Editing a minibinder against a Spirochaetota integrase

The target was an integrase from Spirochaetota, possibly just one domain of it, and the binder was a helical miniprotein of 87 residues. Every structure and every effect on binding described here was predicted by computer, not measured.

Target sequence: MSAIETMLQNEYKRLYHRVTLLKEECFQRPKGSLAVKKRGNGSYMYLVKRENGKVVTEYIGKSGAWKAKGVEAKILERRRYEAELKEAEGQIMKLRKMMKASGVFFIEPSR

Starting binder sequence: MSVFSREQRERFEELKKKLERVKETTDKEEAIRIFAEAYEIASKLDVELYELLSSGGFSSPEDSEEVRRKQREIFEIMMEALKKILQ

Modelled complex:
């Protein structure tokens, strides 16, 4: 049982550090939703985001332009990291529930 | 073409076999021994898969998603076997 406790605590620590890294990856990338608005014969891309409790819409470029494509790519990257983060957080929750149900105490990992 | 090396695929099959043995054995000390061996394999695989994800060198988004699916699978089969030990 002591060996199992050690393995569980090590796994918890590993997942915790993974979550921390994934949060940093998300934070480095723009957050928000993409909106496309048709104006005349063109399509224009906007980033819709929340700042200080308010919805803010920021123009990022004509649909298909290299600048707009660059921002779009980063938003999509963030969404992939958010999916990984959600998965890792779910795994921590499952592990914590198992440890608790089994009477295994866990120690919060240091940074 | 597989995202994983032949060696990684062989380790995954070895991991699955060991975890099946954990679920089949009635001897708790034996189950713990086999699980510890499985944990060593799973830990090395997880490090390698995380490094693949961090490299960012995938030719397509489907390849990175396949790596993430394998990570989830490894975690889930480990948790299933661990539940058996802890019952």
């Amino acid at each position: 049982m002591s060996a199992i406790e050690t393995m569980l605590q090590n796994e918890y620590k590993r997942l915790y550090h993974r979550v921390t890294l994934l949060k940093e990856e998300c934070f480095q990338r723009p957050k928000g939703s993409l909106a496309v608005k048709k104006r005349g014969n063109g399509s224009y891309m906007y980033l819709v985001k929340r700042e200080n409790g308010k919805v803010v819409t920021e123009y990022i470029g004509k649909s298909g332009a290299w600048k707009a494509k660059g921002v779009e790519a980063k938003i999509l990257e963030r969404r992939r990291y958010e999916a990984e983060l959600k998965e890792a957080e779910g795994q921590i929750m499952k592990l914590r529930k198992m440890m608790k149900a089994s009477g295994v105490f866990f120690i919060e990992p240091s940074r | 073409m597989s995202v994983f090396s032949r060696e990684q695929r062989e380790r995954f099959e070895e991991l699955k076999k060991k975890l099946e043995r954990v679920k089949e054995t009635t001897d708790k000390e034996e189950a713990i021994r086999i699980f510890a061996e499985a944990y060593e394999i799973a830990s090395k695989l997880d490090v390698e898969l995380y490094e693949l994800l961090s490299s960012g060198g995938f030719s397509s988004p489907e390849d990175s998603e396949e790596v993430r699916r394998k990570q989830r699978e490894i975690f889930e089969i480990m948790m299933e076997a661990l539940k058996k030990i802890l019952q």

The starting design laid its second and third helices against a helical face of the target. At one end, binder residues I32, F35, A36, Y39, M79, L82 and L86 covered a hydrophobic patch that included the target's I4, M7, L8, L95 and M98. Nearby, the binder's F75 rested on target Q91 and K94. The rest was more polar: binder D46 formed salt bridges with target R14 and R18, and binder R72 formed one with target E87. Each candidate made a single edit to the binder, starting from the best design so far.

1. P61→E replaced a proline in helix 3 that had no lasting contact with the target. Predicted binding was improved, and the edit was kept. The glutamate only grazed target R80, but hydrogen bonds appeared from the binder's S54 backbone to target Y81 and from binder Q71 to target E84. Removing the rigid proline may have let this region settle, which could have mattered more than the added charge.

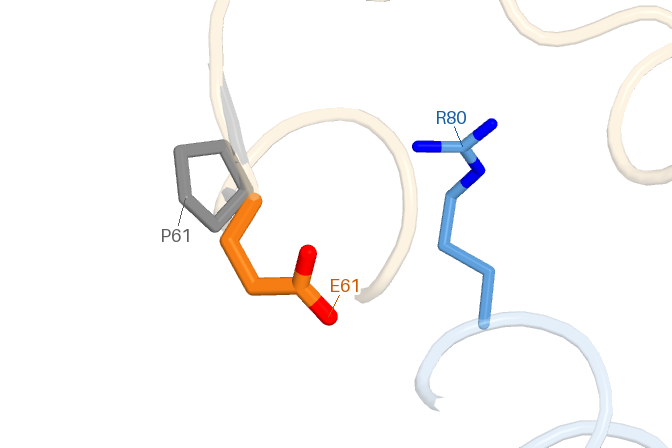
P61→E near target R80, with the old binder laid onto the new pose, the old side chain in gray, the new one in orange and the target residue in blue. Here and below, any dashes link polar atoms that lie close in one sampled model; the discussion ignores those that don't recur across predictions.

2. S54→R changed a helix 2 serine whose backbone was hydrogen-bonded to target Y81. Predicted affinity increased, so R54 joined E61 in the best design so far. The arginine lay against Y81 and formed a salt bridge with target E84, which lost its hydrogen bond to binder Q71. In this pose, a long, positive side chain probably helped by reaching both the ring and the acid.

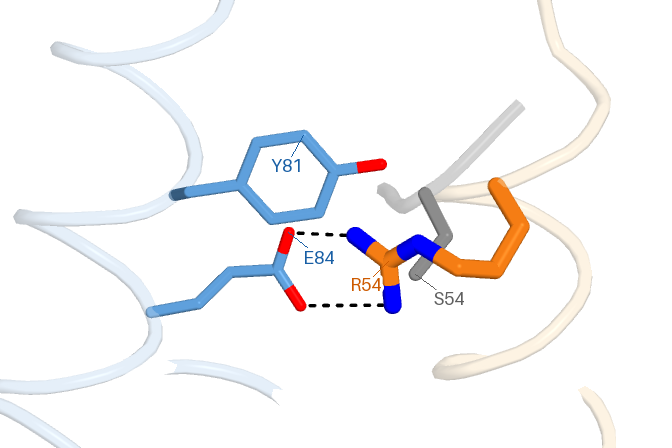
S54→R beside target Y81 and E84.

3. K83→E reversed the charge of a helix 3 lysine that leaned on target M98. Predicted binding was essentially unchanged, and K83 stayed. The glutamate leaned on M98 too, while binder M79 picked up target K94. The contact at position 83 seemed to rely on the side chain's carbon stem, whatever the charge at its tip.

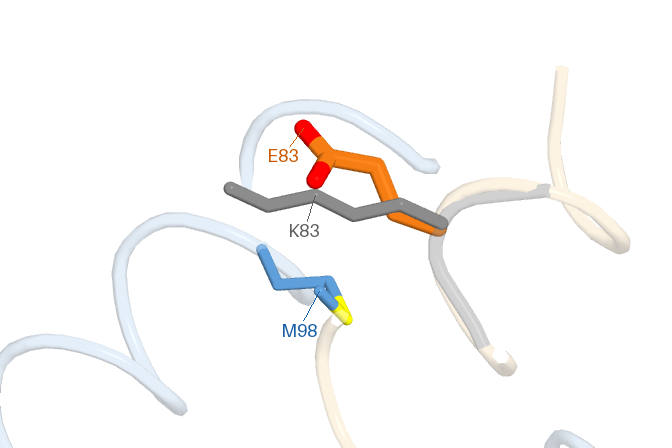
K83→E next to target M98.

4. F75→N put a small polar residue in place of the helix 3 ring that sat against target Q91 and K94. The edit was predicted to strengthen binding and was carried forward with E61 and R54. The binder shifted, with N75 hydrogen-bonding to target R14 and touching target L15. In helix 2, I32 gained target A3 and M7, Y39 traded target M7 for N10, and F35 and A36 let go of target I4 and M7, respectively. Removing the bulky, rigid ring may have allowed a better overall fit, so the hydrogen bond need not have been the cause.

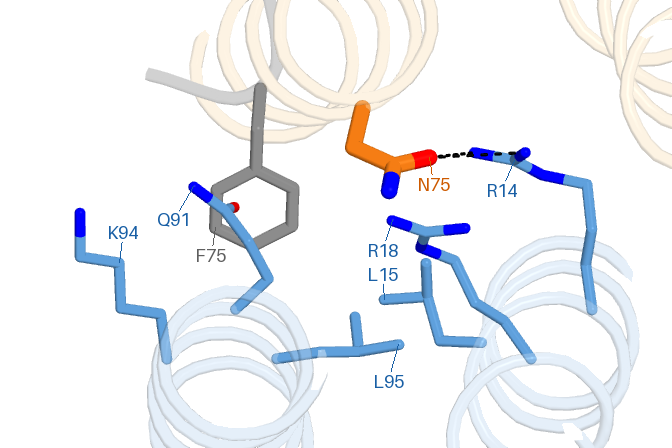
F75→N among target R14, L15, R18, Q91, K94 and L95.

5. L86→R swapped out a leucine near the end of helix 3 that touched target I4, L8 and M98. Predicted affinity stayed about level, and the leucine was retained. The arginine still met I4 and M98 and added a hydrogen bond to target S102, while binder M79 lost M98. Its long stem probably stood in for part of the leucine.

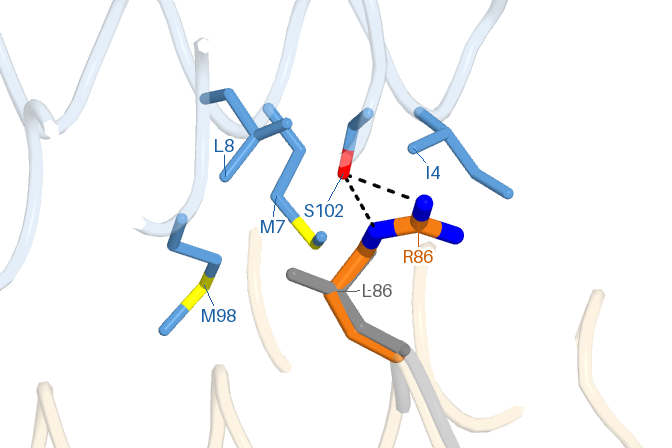
L86→R with target I4, M7, L8, M98 and S102.

6. I32→L moved the branch point of a helix 2 side chain nestled against target A3, I4 and M7. The modelled interface neither improved nor deteriorated appreciably, and the edit was dropped. Leucine covered the same target residues, suggesting that this hydrophobic spot accepted either shape.

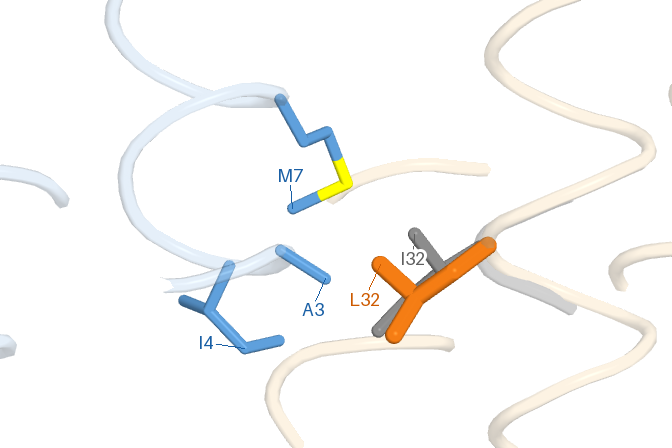
I32→L against target A3, I4 and M7.

7. Q71→A trimmed a helix 3 glutamine that lay along target R18. Predicted binding was about the same, so Q71 remained. Alanine scarcely reached R18, but binder R68 gained a salt bridge to target E77 and a contact with target R80, and binder N75 met target Q91. Either these made up the difference or the glutamine had contributed little.

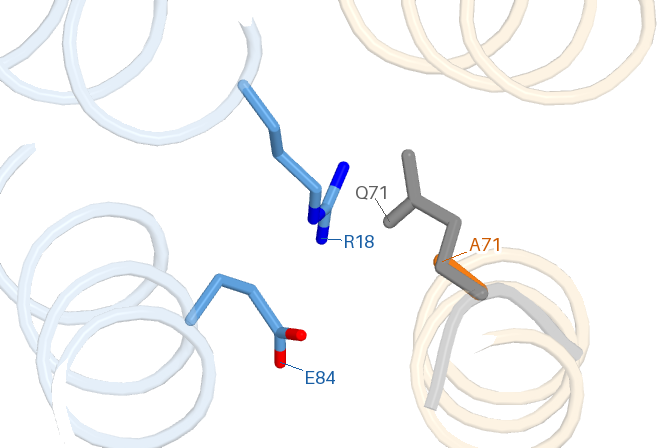
Q71→A with target R18 and E84.

8. E61→Q neutralized the helix 3 glutamate, which by now formed a salt bridge with target R80. Predicted affinity held steady, and E61 stayed. The glutamine only brushed R80. The salt bridge thus looked dispensable, which fit the idea that the earlier gain here came from losing proline.

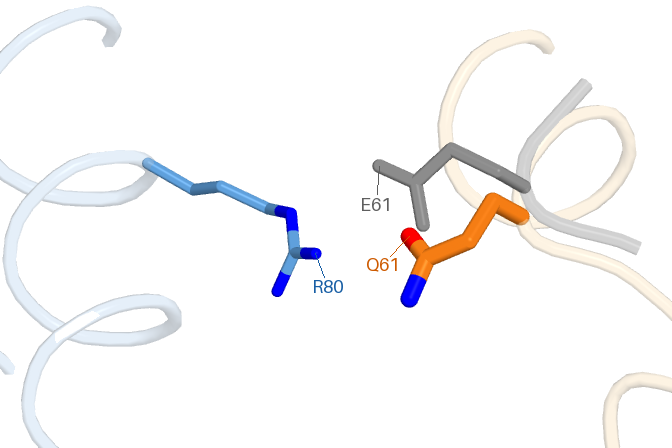
E61→Q near target R80.

9. Y50→N shortened a helix 2 tyrosine that rested on target L21 and E25 and hydrogen-bonded to the latter. This left predicted binding much as it was, and the edit was not adopted. Asparagine kept L21 but lost E25, while binder R68 gained target R80. The link to E25 may have been worth little because water competes well for such polar groups.

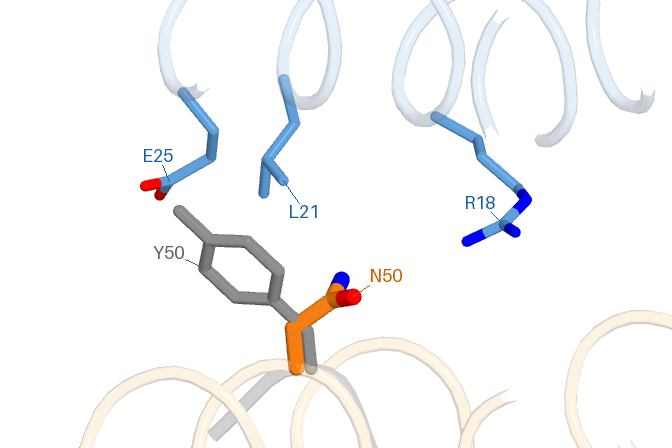
Y50→N alongside target R18, L21 and E25.

10. Y39→P replaced a helix 2 tyrosine that spread across target N10, E11 and R14. Predicted binding was reduced, and the tyrosine stayed. Proline reached only N10. Binder I32, R68 and Q71 also lost contact with target M7, E84 and R18, respectively, although binder S43 and N75 made new contacts. Proline lacks both the broad ring and the backbone NH that a helix uses for hydrogen bonding, and either loss could have been responsible.

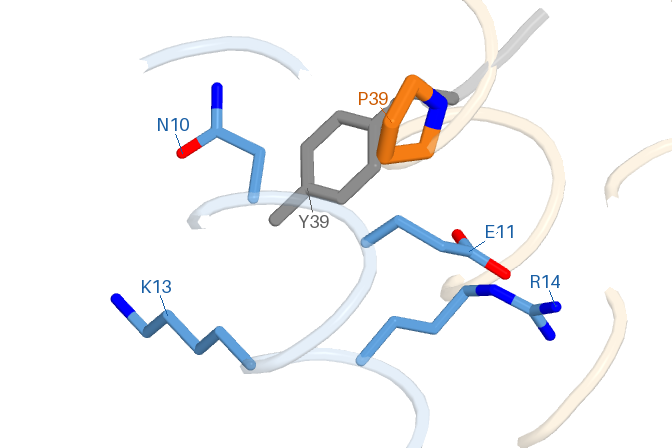
Y39→P facing target N10, E11, K13 and R14.

11. L53→M exchanged a helix 2 leucine that just skimmed target E84. There was no real change in predicted affinity, and L53 was retained. Methionine skimmed target Y81 instead. The position seemed too peripheral for a swap between similar hydrophobic residues to matter.

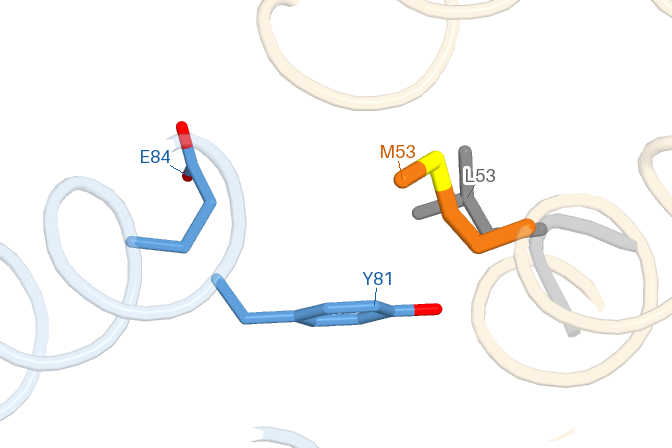
L53→M near target Y81 and E84.

12. S43→L enlarged a helix 2 serine that hardly reached target R14. The modelled interface was about as good as before, so the serine stayed. Leucine settled against R14, while binder Y39 gained a hydrogen bond to the backbone of target N10 and lost target E11. These local gains and losses may have cancelled.

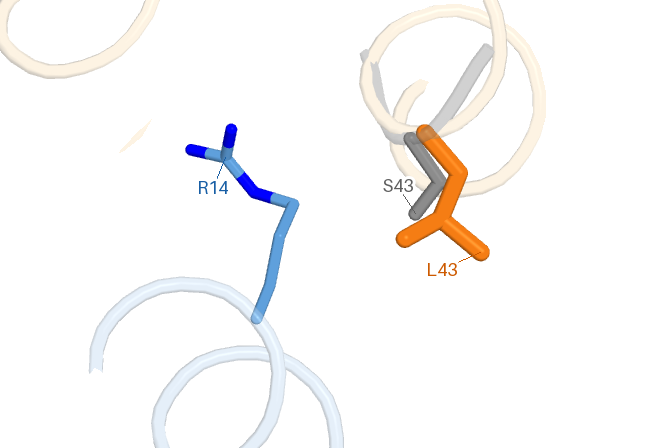
S43→L beside target R14.

13. R54→N changed the helix 2 arginine, which in the shifted pose only grazed target E25 and Y81. Predicted binding was effectively unchanged, and R54 remained. Asparagine made the same faint contacts. The arginine's earlier salt bridge to target E84 had already gone, so there was probably little left to lose.

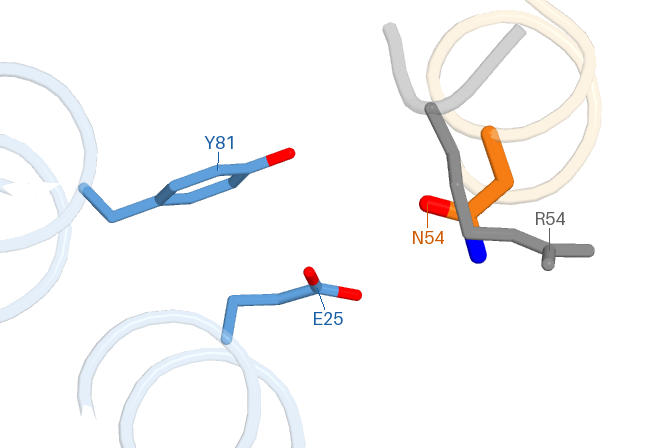
R54→N with target E25 and Y81.

14. L82→V shortened a helix 3 leucine lodged among target M7, L8, E11 and M98. Predicted affinity hardly moved, and the edit was set aside. Valine held on to M98 alone, while binder F35 picked up target E11. The contacts did not explain why losing so much packing cost so little.

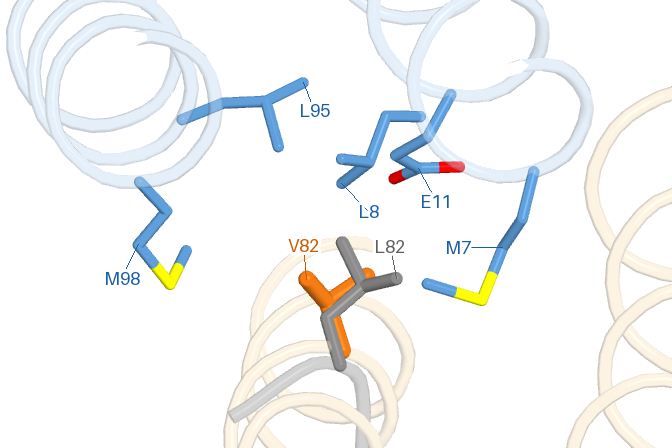
L82→V among target M7, L8, E11, L95 and M98.

15. E76→D shortened a helix 3 glutamate that sat near another negative charge, target E87. It was predicted to leave binding about the same, and E76 stayed. Aspartate avoided that pairing and hydrogen-bonded to target Q91, which binder N75 and M79 also engaged. The original repulsion was perhaps too mild for its relief to count.

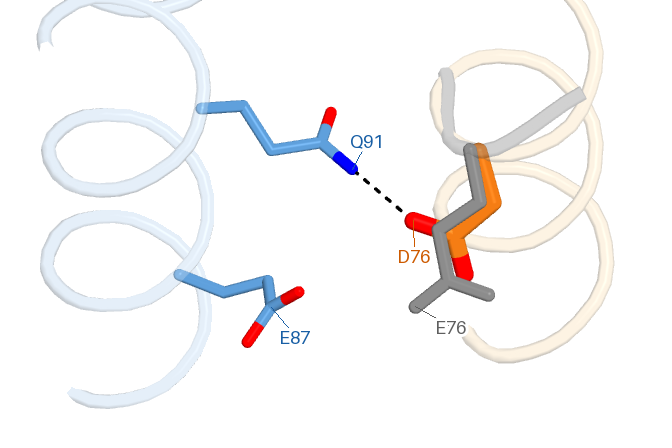
E76→D near target E87 and Q91.

16. N75→M replaced the helix 3 asparagine that hydrogen-bonded to target R14 and touched target L15. Predicted binding was largely unaffected, so N75 was kept. Methionine gave up the hydrogen bond but contacted target L15, R18, A88 and Q91. Binder E65 and R72 also gained salt bridges to target R80 and E87, respectively. A flexible, neutral chain could apparently serve as well as the small amide.

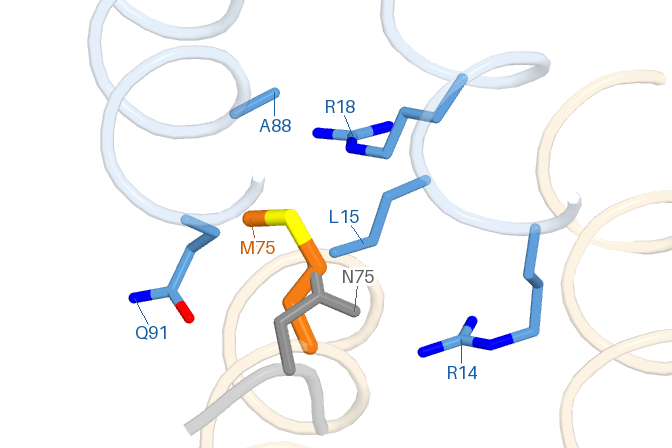
N75→M amid target R14, L15, R18, A88 and Q91.

17. S43→W put a large aromatic residue in place of the helix 2 serine on the fringe of target R14. Predicted affinity was about equal, and the edit was not kept. Tryptophan stretched over target K13, R14 and H17. As with leucine here, extra contact brought no clear benefit, perhaps because these polar side chains offered little hydrophobic surface to bury.

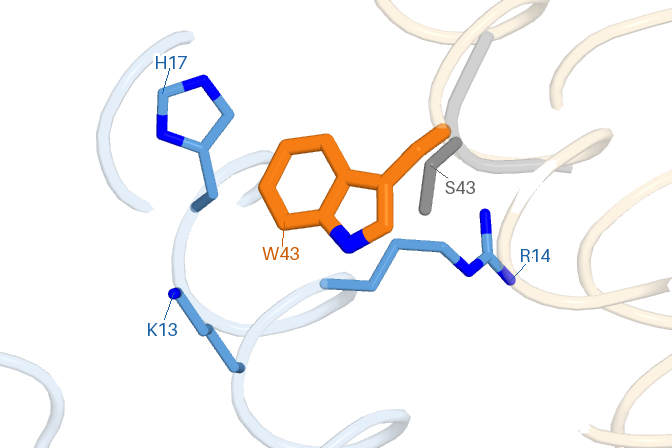
S43→W beside target K13, R14 and H17.

18. N75→Q added a carbon to the helix 3 amide that bonded to target R14 and rested on target L15. The modelled interface fared about the same, and asparagine remained. Glutamine preserved the hydrogen bond and leaned on target R18 instead of L15. The site seemed to have room for either neutral amide.

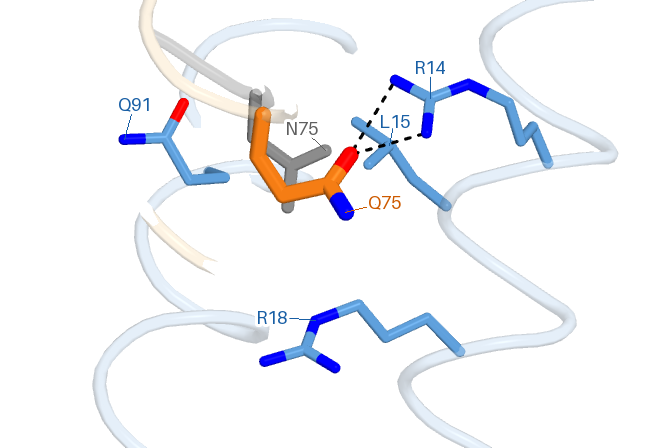
N75→Q with target R14, L15, R18 and Q91.

19. N75→K placed a positive charge where the same asparagine met target R14 and L15. Predicted affinity decreased sharply, and the edit was rejected. The binder took up a different pose, in which the lysine only brushed target I4 and M7. Since methionine and glutamine had been tolerated, length was an unlikely cause. Repulsion from the target's R14 and R18 was more plausible.

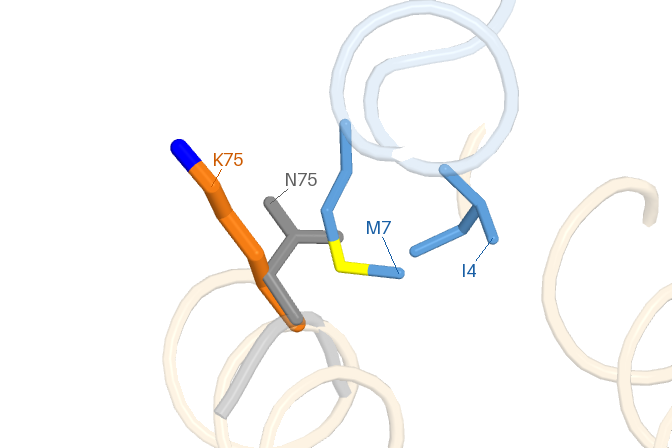
N75→K with target I4 and M7, the old binder laid onto the new pose.

The best design overall was candidate 4, which carried P61→E, S54→R and F75→N. Its predicted binding was greatly improved over the start, and its interface was modelled with confidence.

Final binder sequence: MSVFSREQRERFEELKKKLERVKETTDKEEAIRIFAEAYEIASKLDVELYELLRSGGFSSEEDSEEVRRKQREINEIMMEALKKILQ

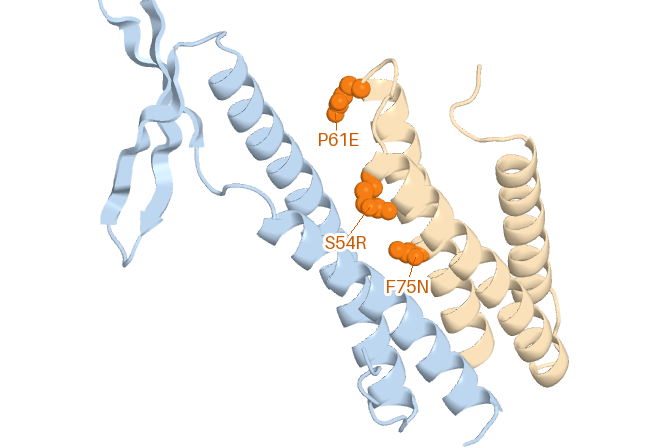
The whole final complex, with the target in pale blue, the binder in pale orange and the side chains that differ from the start as orange spheres.

The predictions favored a binder that covered the target's hydrophobic patch and complemented the charged stretch beside it. Binder I32, F35, M79, L82, I85 and L86 supplied nonpolar contact around target I4, M7, L8, L95 and M98, with some latitude in side chain at positions 32, 82 and 86. In the middle, target R14 was surrounded by the binder's aromatic Y39, small A42, acidic D46 and neutral N75, although positions 42 and 46 were never varied. Binder R68 added a salt bridge to target E84.

At binder position 75, the predictions favored an uncharged, nonaromatic residue, with asparagine, glutamine and methionine doing about equally well. At 61, glutamate was preferred to proline, and glutamine served as well as glutamate. Arginine at 54 helped in the earlier pose but was replaceable after the shift, and extra bulk at 43 earned nothing. The things to avoid, by these predictions, were proline in place of the binder's Y39 and, above all, lysine at 75, beside the target's arginines.